# Reading an antibody interface on HspQ

A phenylalanine in a loop of the bacterial heat shock protein HspQ lay where the heavy and light chains of an antibody Fv met, with hydrophobic side chains from both gathered around it. Charged loops and a strand bearing tyrosines made up much of the surrounding site. All structures and effects on binding described here were computed, not measured.

Target sequence: MIDQIAPPDIVETKFSIGDVVRHRIFDFRGVVFDIDPVFANSEEWYQSIPEPVRPAKDQPFYHLFAENAESSYIAYVSQQNLLPDHQQGPINHPGIDAVFEGWDGDQYQLKRLMRQ

Starting antibody: VH: QVQLVESGGGVVRPGRSLRLSCAASGFTLSSVAMNWVRQAPGKGLEWVAYISSSGSRKYYRDSVKGRFTISRDDSKNTLYLQMNSLRTEDTAVYYCARAPLIFFTSSGITMKEEVWGLGTTVTVSS VL: DIVMTQSPLSLSVTPGEPASISCRSSQSPDSGDGLPVVDWYLQKPGHSPQLLIYLFSKRASGVPDRFSGSGSGTEYTLKISRVEAEDVGVYYCMQNSEETRTFGQGTKLEIK

The predicted pose of the binder on its target:
């Protein structure tokens, strides 16, 4: 367990590790592989987001194995910008096999070693 | 390289139908969201329709709902706009456009260019 | 129904001078978390539109740094610090939401 006060026991998150999500505005999808219960990136990153769309820090932020037309990448997206997308099937990302055992038709199942 | 080419425009009478095609090359249509945007002669830009990369979400401007259908054929890498019950106010140049690719990474937000076709002209007149 | 209102609708500028175009969204800031995203486009004479600014203030690839975007609430501004001859065309703001895209009326920029 990364943190004994960890998100599963204290913070109510909309999404879990293995969930497939999409951005509410932009057309990209990803699978959640890590969760920050509150904003945990740098202040420089935060300030680089234009003010009208700057998300609140006191919400979960999700690390995603993400895909779009041209590439696979690691995304960092606030909860307020994500919607469920499991009904549209699995994600094609090379990082998935290192973390997940597979797609069960609804979500990705975390490898036994990674469940700590 | 990356290119969009529209076709299927023409002159038709009100009440008739046309199907516009948008052939994509240099990228796969099923991996991106696409838009149709039109421009009446001497007028501004007007969004018409959207399709998500999965094809599961399709959105239309109110004035074309029920008359126009956006679709694509992945085996032909071609986007379509089926336009039924055409009206004189549908007269325009029609563009297909690939939505911009925006990356929300831990190091920042970056973008790759959207792509526009050159347009195809639809004229609806009696 | 979101309306994007541009001002001015026409602009005549001496080369090297600044230009400023404003855009107002009819959507209230109090409408919730899903405030639309605003982009700016240029359509040069005889050409397809091109994206200039996305996410309110981010320059699209290849766009010169004399173009800048800003805004808050329902007011958005595109500025050109020094207008050049190739900047002639019609400028559009556009709001982006999940289900809709709405262009402003356009602002025609001409050289004096």
């Amino acid at each position: 367990m990364i943190d004994q006060i960890a998100p599963p026991d204290i913070v109510e998150t909309k999404f879990s590790i293995g969930d497939v999500v999409r951005h509410r505005i932009f057309d990209f999808r990803g699978v959640v592989f890590d969760i920050d219960p509150v904003f945990a990136n740098s202040e420089e990153w935060y300030q680089s987001i234009p003010e009208p769309v700057r998300p609140a820090k006191d919400q979960p932020f999700y690390h995603l194995f993400a895909e779009n037309a041209e590439s696979s990448y690691i995304a960092y997206v606030s909860q307020q910008n994500l919607l469920p997308d499991h009904q549209q099937g699995p994600i094609n990302h090379p990082g998935i096999d290192a973390v997940f055992e597979g797609w069960d038709g609804d979500q990705y199942q975390l490898k036994r070693l990674m469940r700590q | 390289q990356v290119q969009l080419v529209e076709s299927g425009g023409g002159v038709v009478r009100p009440g008739r139908s046309l199907r516009l095609s948008c052939a994509a090359s240099g990228f796969t249509l099923s991996s991106v969201a696409m838009n149709w945007v039109r421009q009446a002669p001497g007028k501004g830009l007007e969004w018409v329709a959207y399709i998500s990369s999965s094809g599961s979400r399709k959105y239309y401007r109110d004035s074309v709902k029920g008359r126009f259908t956006i679709s694509r054929d992945d085996s032909k890498n071609t986007l379509y706009l089926q336009m039924n019950s055409l009206r004189t106010e549908d007269t325009a140049v029609y563009y297909c456009a690939r939505a911009p690719l925006i990356f929300f990474t831990s190091s920042g937000i970056t973008m790759k260019e959207e792509v526009w076709g050159l347009g195809t002209t639809v004229t609806v007149s009696s | 129904d979101i309306v994007m209102t541009q001002s001015p609708l026409s602009l005549s500028v001496t080369p090297g001078e600044p230009a400023s175009i404003s855009c107002r969204s009819s959507q209230s800031p109090d409408s919730g978390d899903g405030l639309p995203v605003v982009d700016w486009y240029l359509q040069k004479p005889g050409h397809s539109p091109q994206l200039l600014i996305y996410l309110f203030s981010k320059r699209a690839s290849g766009v010169p740094d004399r173009f800048s975007g800003s805004g808050s609430g329902t007011e958005y501004t595109l500025k050109i610090s020094r207008v050049e001859a190739e900047d002639v065309g019609v400028y559009y703001c556009m709001q982006n939401s999940e289900e809709t895209r709405t262009f402003g009326q356009g602002t025609k920029l001409e050289i004096k």

Residues are numbered sequentially along each chain, without an antibody numbering scheme. Each mutant was made from, and compared with, the best design up to that point, called the working design.

## CDR-H2 and its neighbours

Heavy-chain R57K altered a CDR-H2 arginine that rested against the target's Arg22 despite their shared positive charge. The mutation was expected to reduce affinity greatly. No reliable bound arrangement emerged, so contacts could not explain the loss, but charge alone was apparently not enough here.

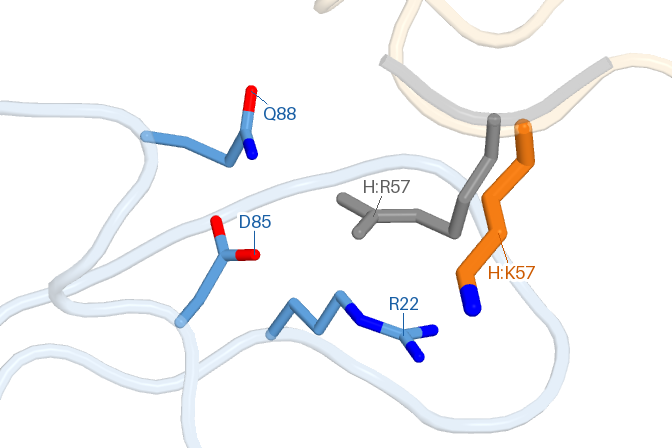
Heavy-chain R57K is shown with the old side chain in gray, the new one in orange, and target Arg22, Asp85 and Gln88 in blue. Each close-up shows one of several predicted models, with close polar atoms joined by dashes; the text goes by what most predictions agree on, which may be fewer bonds.

Heavy-chain R57A cut the same neighbour of target Arg22 down to a methyl group. Reduced affinity was expected, and the starting design was kept. Again the antibody could not be placed with confidence. Arginine's long side chain and flat guanidinium group may have contributed more than any repulsion cost.

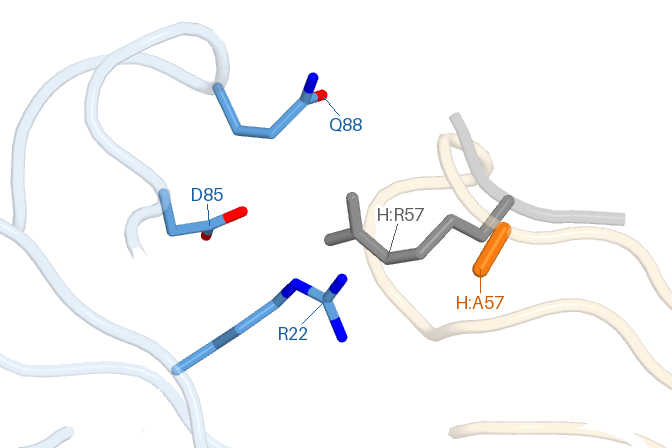
Heavy-chain R57A appears with target Arg22, Asp85 and Gln88.

Heavy-chain V32Y/S54L changed a CDR-H1 valine lying against target Ala69 and a CDR-H2 serine that only grazed target Gln88. The pair was expected to enhance affinity and became the working design. Tyr32 contacted target Ala69 and Glu70, hydrogen bonding to the latter, while Leu54 settled against target Arg29 and Gln88. Heavy-chain Ser56 also gained packing with target Gln88, and the backbone of light-chain Leu35 bonded to target Arg24. The larger side chains probably filled unused space, though neither mutation could be credited alone.

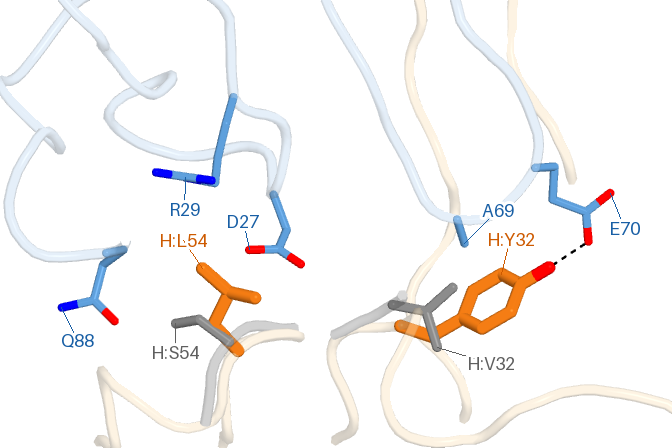
Heavy-chain V32Y/S54L is drawn with target Asp27, Arg29, Ala69, Glu70 and Gln88.

Heavy-chain R57E/F104R involved both CDR-H2 and CDR-H3. Arg57, still beside target Arg22, now also formed a salt bridge with target Asp27. Phe104 nestled against target Phe26 and Phe28 and paired its backbone with that of target Tyr76. A large reduction in affinity was expected, and the mutant was dropped. It gave no dependable model of the complex. Placing an acid near an aspartate and burying a charge among aromatic rings were both plausible costs, but they could not be separated.

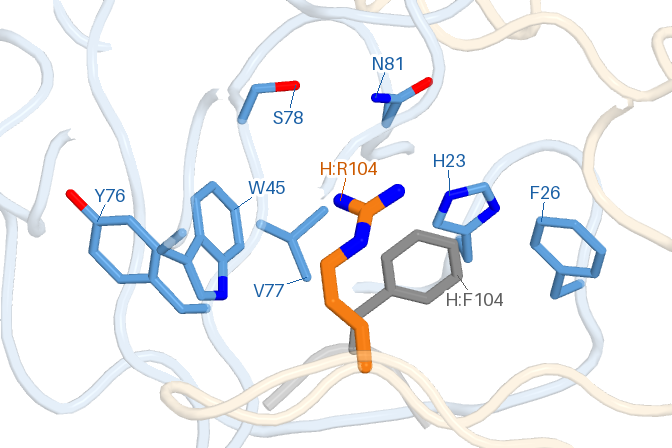
Heavy-chain F104R, overlaid on the earlier design's pose, is shown with target His23, Phe26, Trp45, Tyr76 and Val77.

## CDR-H3 along the target strand

Heavy-chain S106P replaced a serine whose backbone hydrogen bonded to target Asn41. This mutation was expected to enhance affinity greatly and was carried forward. Pro106 kept that bond, added a backbone bond to target Trp45, and lay against Ile74 and Tyr76 on the target strand. A compact nonpolar side chain likely suited this hydrophobic surface better than a hydroxyl did.

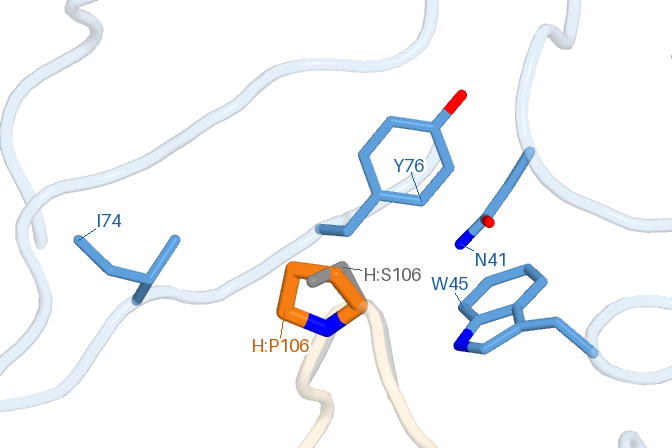
Heavy-chain S106P appears among target Asn41, Trp45, Ile74 and Tyr76.

Heavy-chain P106L put a longer side chain where proline touched target Ile74 and Tyr76. It was expected to reduce affinity, so proline stayed. Leucine still reached those residues and kept the backbone bond to target Asn41, but lost the one to target Trp45. Its extra bulk may have shifted the loop, which suggested that size mattered alongside hydrophobicity.

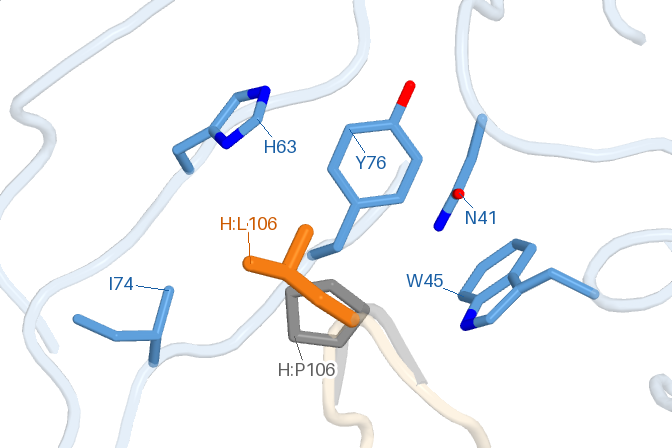
Heavy-chain P106L is shown with target Asn41, Trp45, His63, Ile74 and Tyr76.

Earlier in CDR-H3, heavy-chain L101Q exchanged a leucine pressed against target Asn68, Ala69 and Glu70. Enhanced affinity was expected, and the mutation joined the working design. Gln101 packed only against target Ala69, but CDR-H1 gained contacts. The backbone of heavy-chain Thr28 bonded to target Glu70, while heavy-chain Ser31 touched that glutamate and formed a backbone bond with target Ala69. Heavy-chain Lys112 lost its packing and salt bridge with target Glu70, and light-chain Val37 left target Ile25. Glutamine may have let this polar stretch of the target settle against CDR-H1, an effect easily missed by inspecting the mutated residue alone.

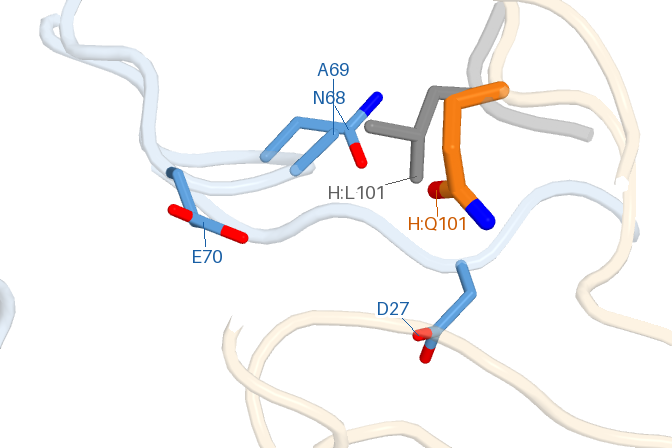
Heavy-chain L101Q is drawn beside target Asp27, Asn68, Ala69 and Glu70.

Heavy-chain P106V returned to the proline, which at this stage bonded to target Asn41 and contacted target Ile74 and Tyr76. Affinity was expected to stay about the same, and proline was retained. Valine kept the bond and gave up packing with target Tyr76, but touched target Ile74 and paired with its backbone. Small shifts occurred elsewhere too. The position therefore seemed to favor a compact nonpolar residue without requiring proline's ring.

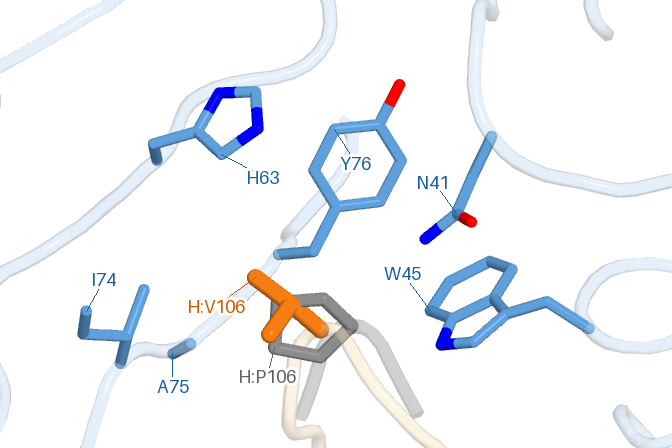
Heavy-chain P106V appears with target Asn41, Trp45, His63, Ile74, Ala75 and Tyr76.

## The light-chain side

Light-chain S57T added a methyl group to a CDR-L2 serine that just brushed target Pro50. No appreciable change in affinity was expected, and the mutation was not adopted. Threonine made equally faint contact, so the extra carbon probably had little to engage.

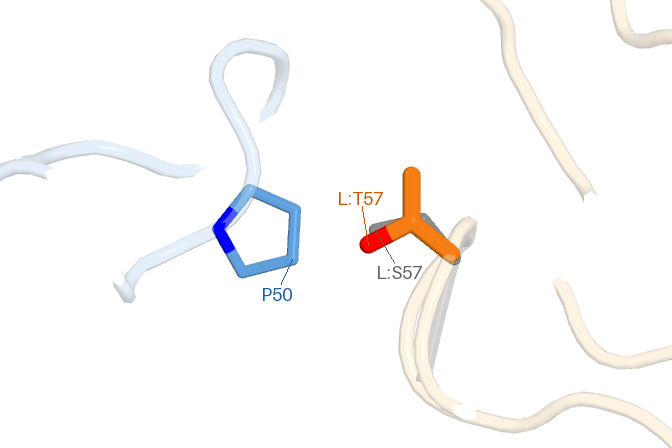
Light-chain S57T is shown next to target Pro50.

## Heavy-chain contacts around the acidic loops

Heavy-chain T28I/Y32D altered CDR-H1, where both original residues touched and hydrogen bonded to target Glu70, Thr28 through its backbone. Tyr32 also lay against target Ala69 and bonded to its backbone. The pair was expected to reduce affinity sharply and was set aside. Ile28 scarcely reached the glutamate, Asp32 brought a negative charge close to it, and CDR-H2 lost packing with target Gln88. Repulsion and removal of the aromatic ring were likely costs, although this mutant did not isolate either mutation.

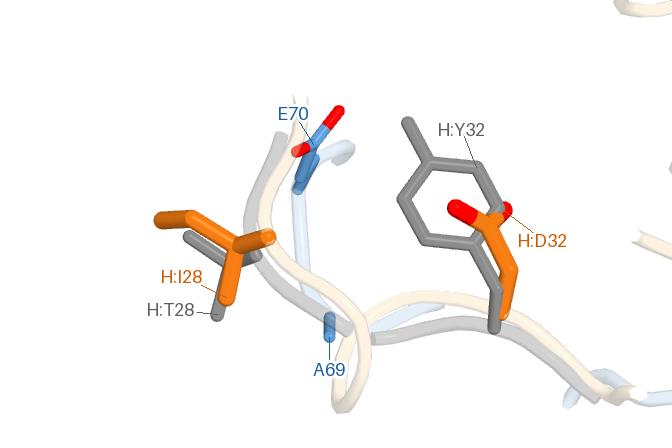
Heavy-chain T28I/Y32D is drawn with target Ala69 and Glu70.

Heavy-chain T28Y changed only the threonine that touched target Glu70. Expected affinity was essentially unchanged, and the working design kept threonine. Tyrosine preserved both the packing and the backbone hydrogen bond. Because that bond needed no particular side chain, the position may have had room for variation.

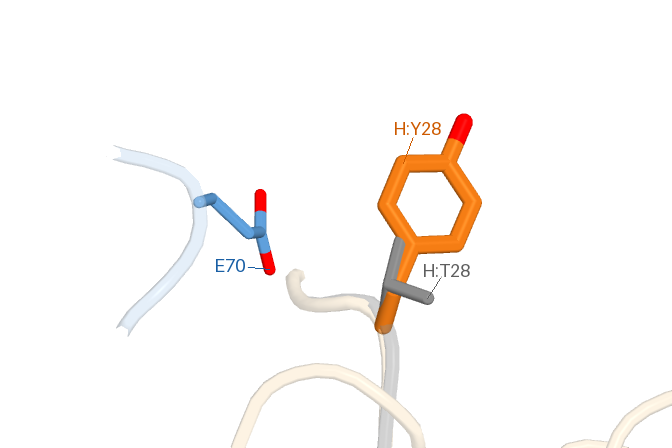
Heavy-chain T28Y appears beside target Glu70.

In CDR-H3, heavy-chain I102P replaced an isoleucine that leaned on target Phe26 and bonded through its backbone to target Asn68. The mutant was discarded because a steep reduction in affinity was expected. Proline still touched the phenylalanine, but the hydrogen bond vanished, as did the bond from heavy-chain Tyr32 to target Ala69. Proline has no backbone NH to donate and restricts loop shape, either of which could account for the loss.

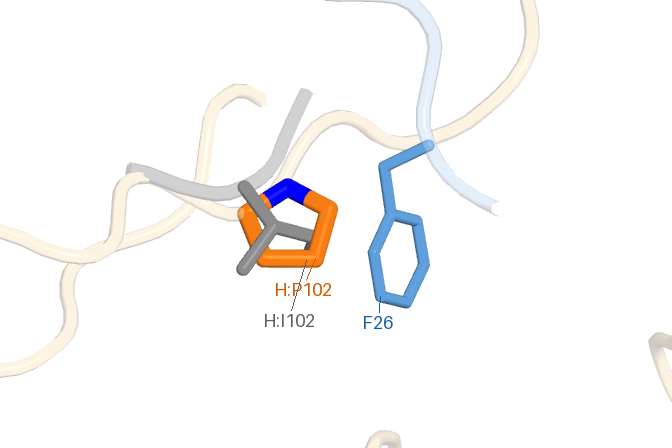
Heavy-chain I102P is shown with target Phe26.

Heavy-chain F103W enlarged a ring seated against target Asn68, Ser71 and Tyr73. It was expected to reduce affinity greatly, so phenylalanine remained. Tryptophan lost contact with target Ser71 while keeping the others. The backbone bonds from heavy-chain Thr28 and Ser31 to target Glu70 and Ala69 also disappeared. The bigger ring may have nudged that target loop away from CDR-H1.

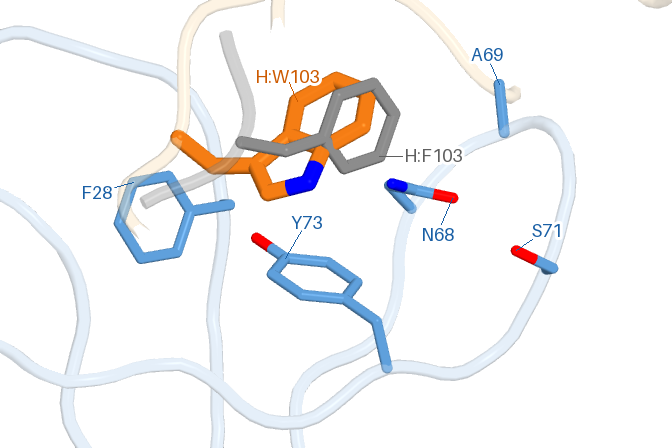
Heavy-chain F103W is drawn among target Phe28, Asn68, Ala69, Ser71 and Tyr73.

Heavy-chain S31N/S52D replaced two serines. Ser31 contacted target Ala69 and Glu70 and paired with the alanine's backbone, while Ser52 in CDR-H2 lay just within reach of target Asp27. Together the mutations were expected to reduce affinity, and neither was kept. Asn31 retained the packing without the backbone bond, and Asp52 sat near the target's like-charged Asp27. Heavy-chain Lys112 regained its salt bridge with target Glu70, but it and heavy-chain Tyr32 lost their bonds to target Ala69. Repulsion, disrupted hydrogen bonding or both could have been responsible.

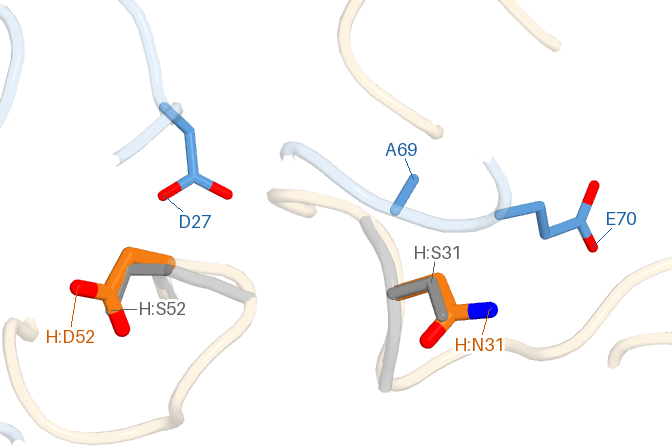
Heavy-chain S31N/S52D appears with target Asp27, Ala69 and Glu70.

## The whole interface

The best design carried heavy-chain V32Y/S54L/L101Q/S106P with an unchanged light chain. Together these mutations were expected to enhance affinity greatly over the start, and the interface was modelled with confidence.

Final antibody: VH: QVQLVESGGGVVRPGRSLRLSCAASGFTLSSYAMNWVRQAPGKGLEWVAYISSLGSRKYYRDSVKGRFTISRDDSKNTLYLQMNSLRTEDTAVYYCARAPQIFFTPSGITMKEEVWGLGTTVTVSS VL: DIVMTQSPLSLSVTPGEPASISCRSSQSPDSGDGLPVVDWYLQKPGHSPQLLIYLFSKRASGVPDRFSGSGSGTEYTLKISRVEAEDVGVYYCMQNSEETRTFGQGTKLEIK

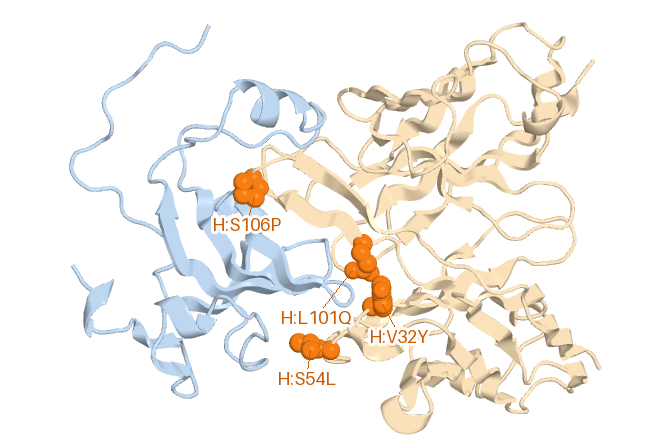
The final complex is shown with HspQ in pale blue, the antibody in pale orange, and side chains that differ from the start as orange spheres.

The predictions favored a closely fitted hydrophobic centre. Heavy-chain Ile102 and Phe104 joined light-chain Val37 and Leu55 around target Phe26, while CDR-L2 also covered target Pro50, Pro52 and Val53. Along the target strand, they favored phenylalanine at heavy-chain position 103 and a compact nonpolar residue, proline or valine, at 106.

Around that centre, the preferred heavy chain had Arg57 reaching target Asp27 and glutamine over leucine at 101. It also had the jointly tested Tyr32 and Leu54, against target Glu70 and Arg29 respectively. Heavy-chain position 28 tolerated tyrosine, and light-chain position 57 tolerated threonine.

The predictions disfavored replacing heavy-chain Arg57, oversized side chains at heavy-chain 103 or 106, and proline at heavy-chain 102, where the backbone bonded to the target. They also argued against acids facing target Asp27 or Glu70 and a charge at heavy-chain 104, although that evidence came only from paired mutations.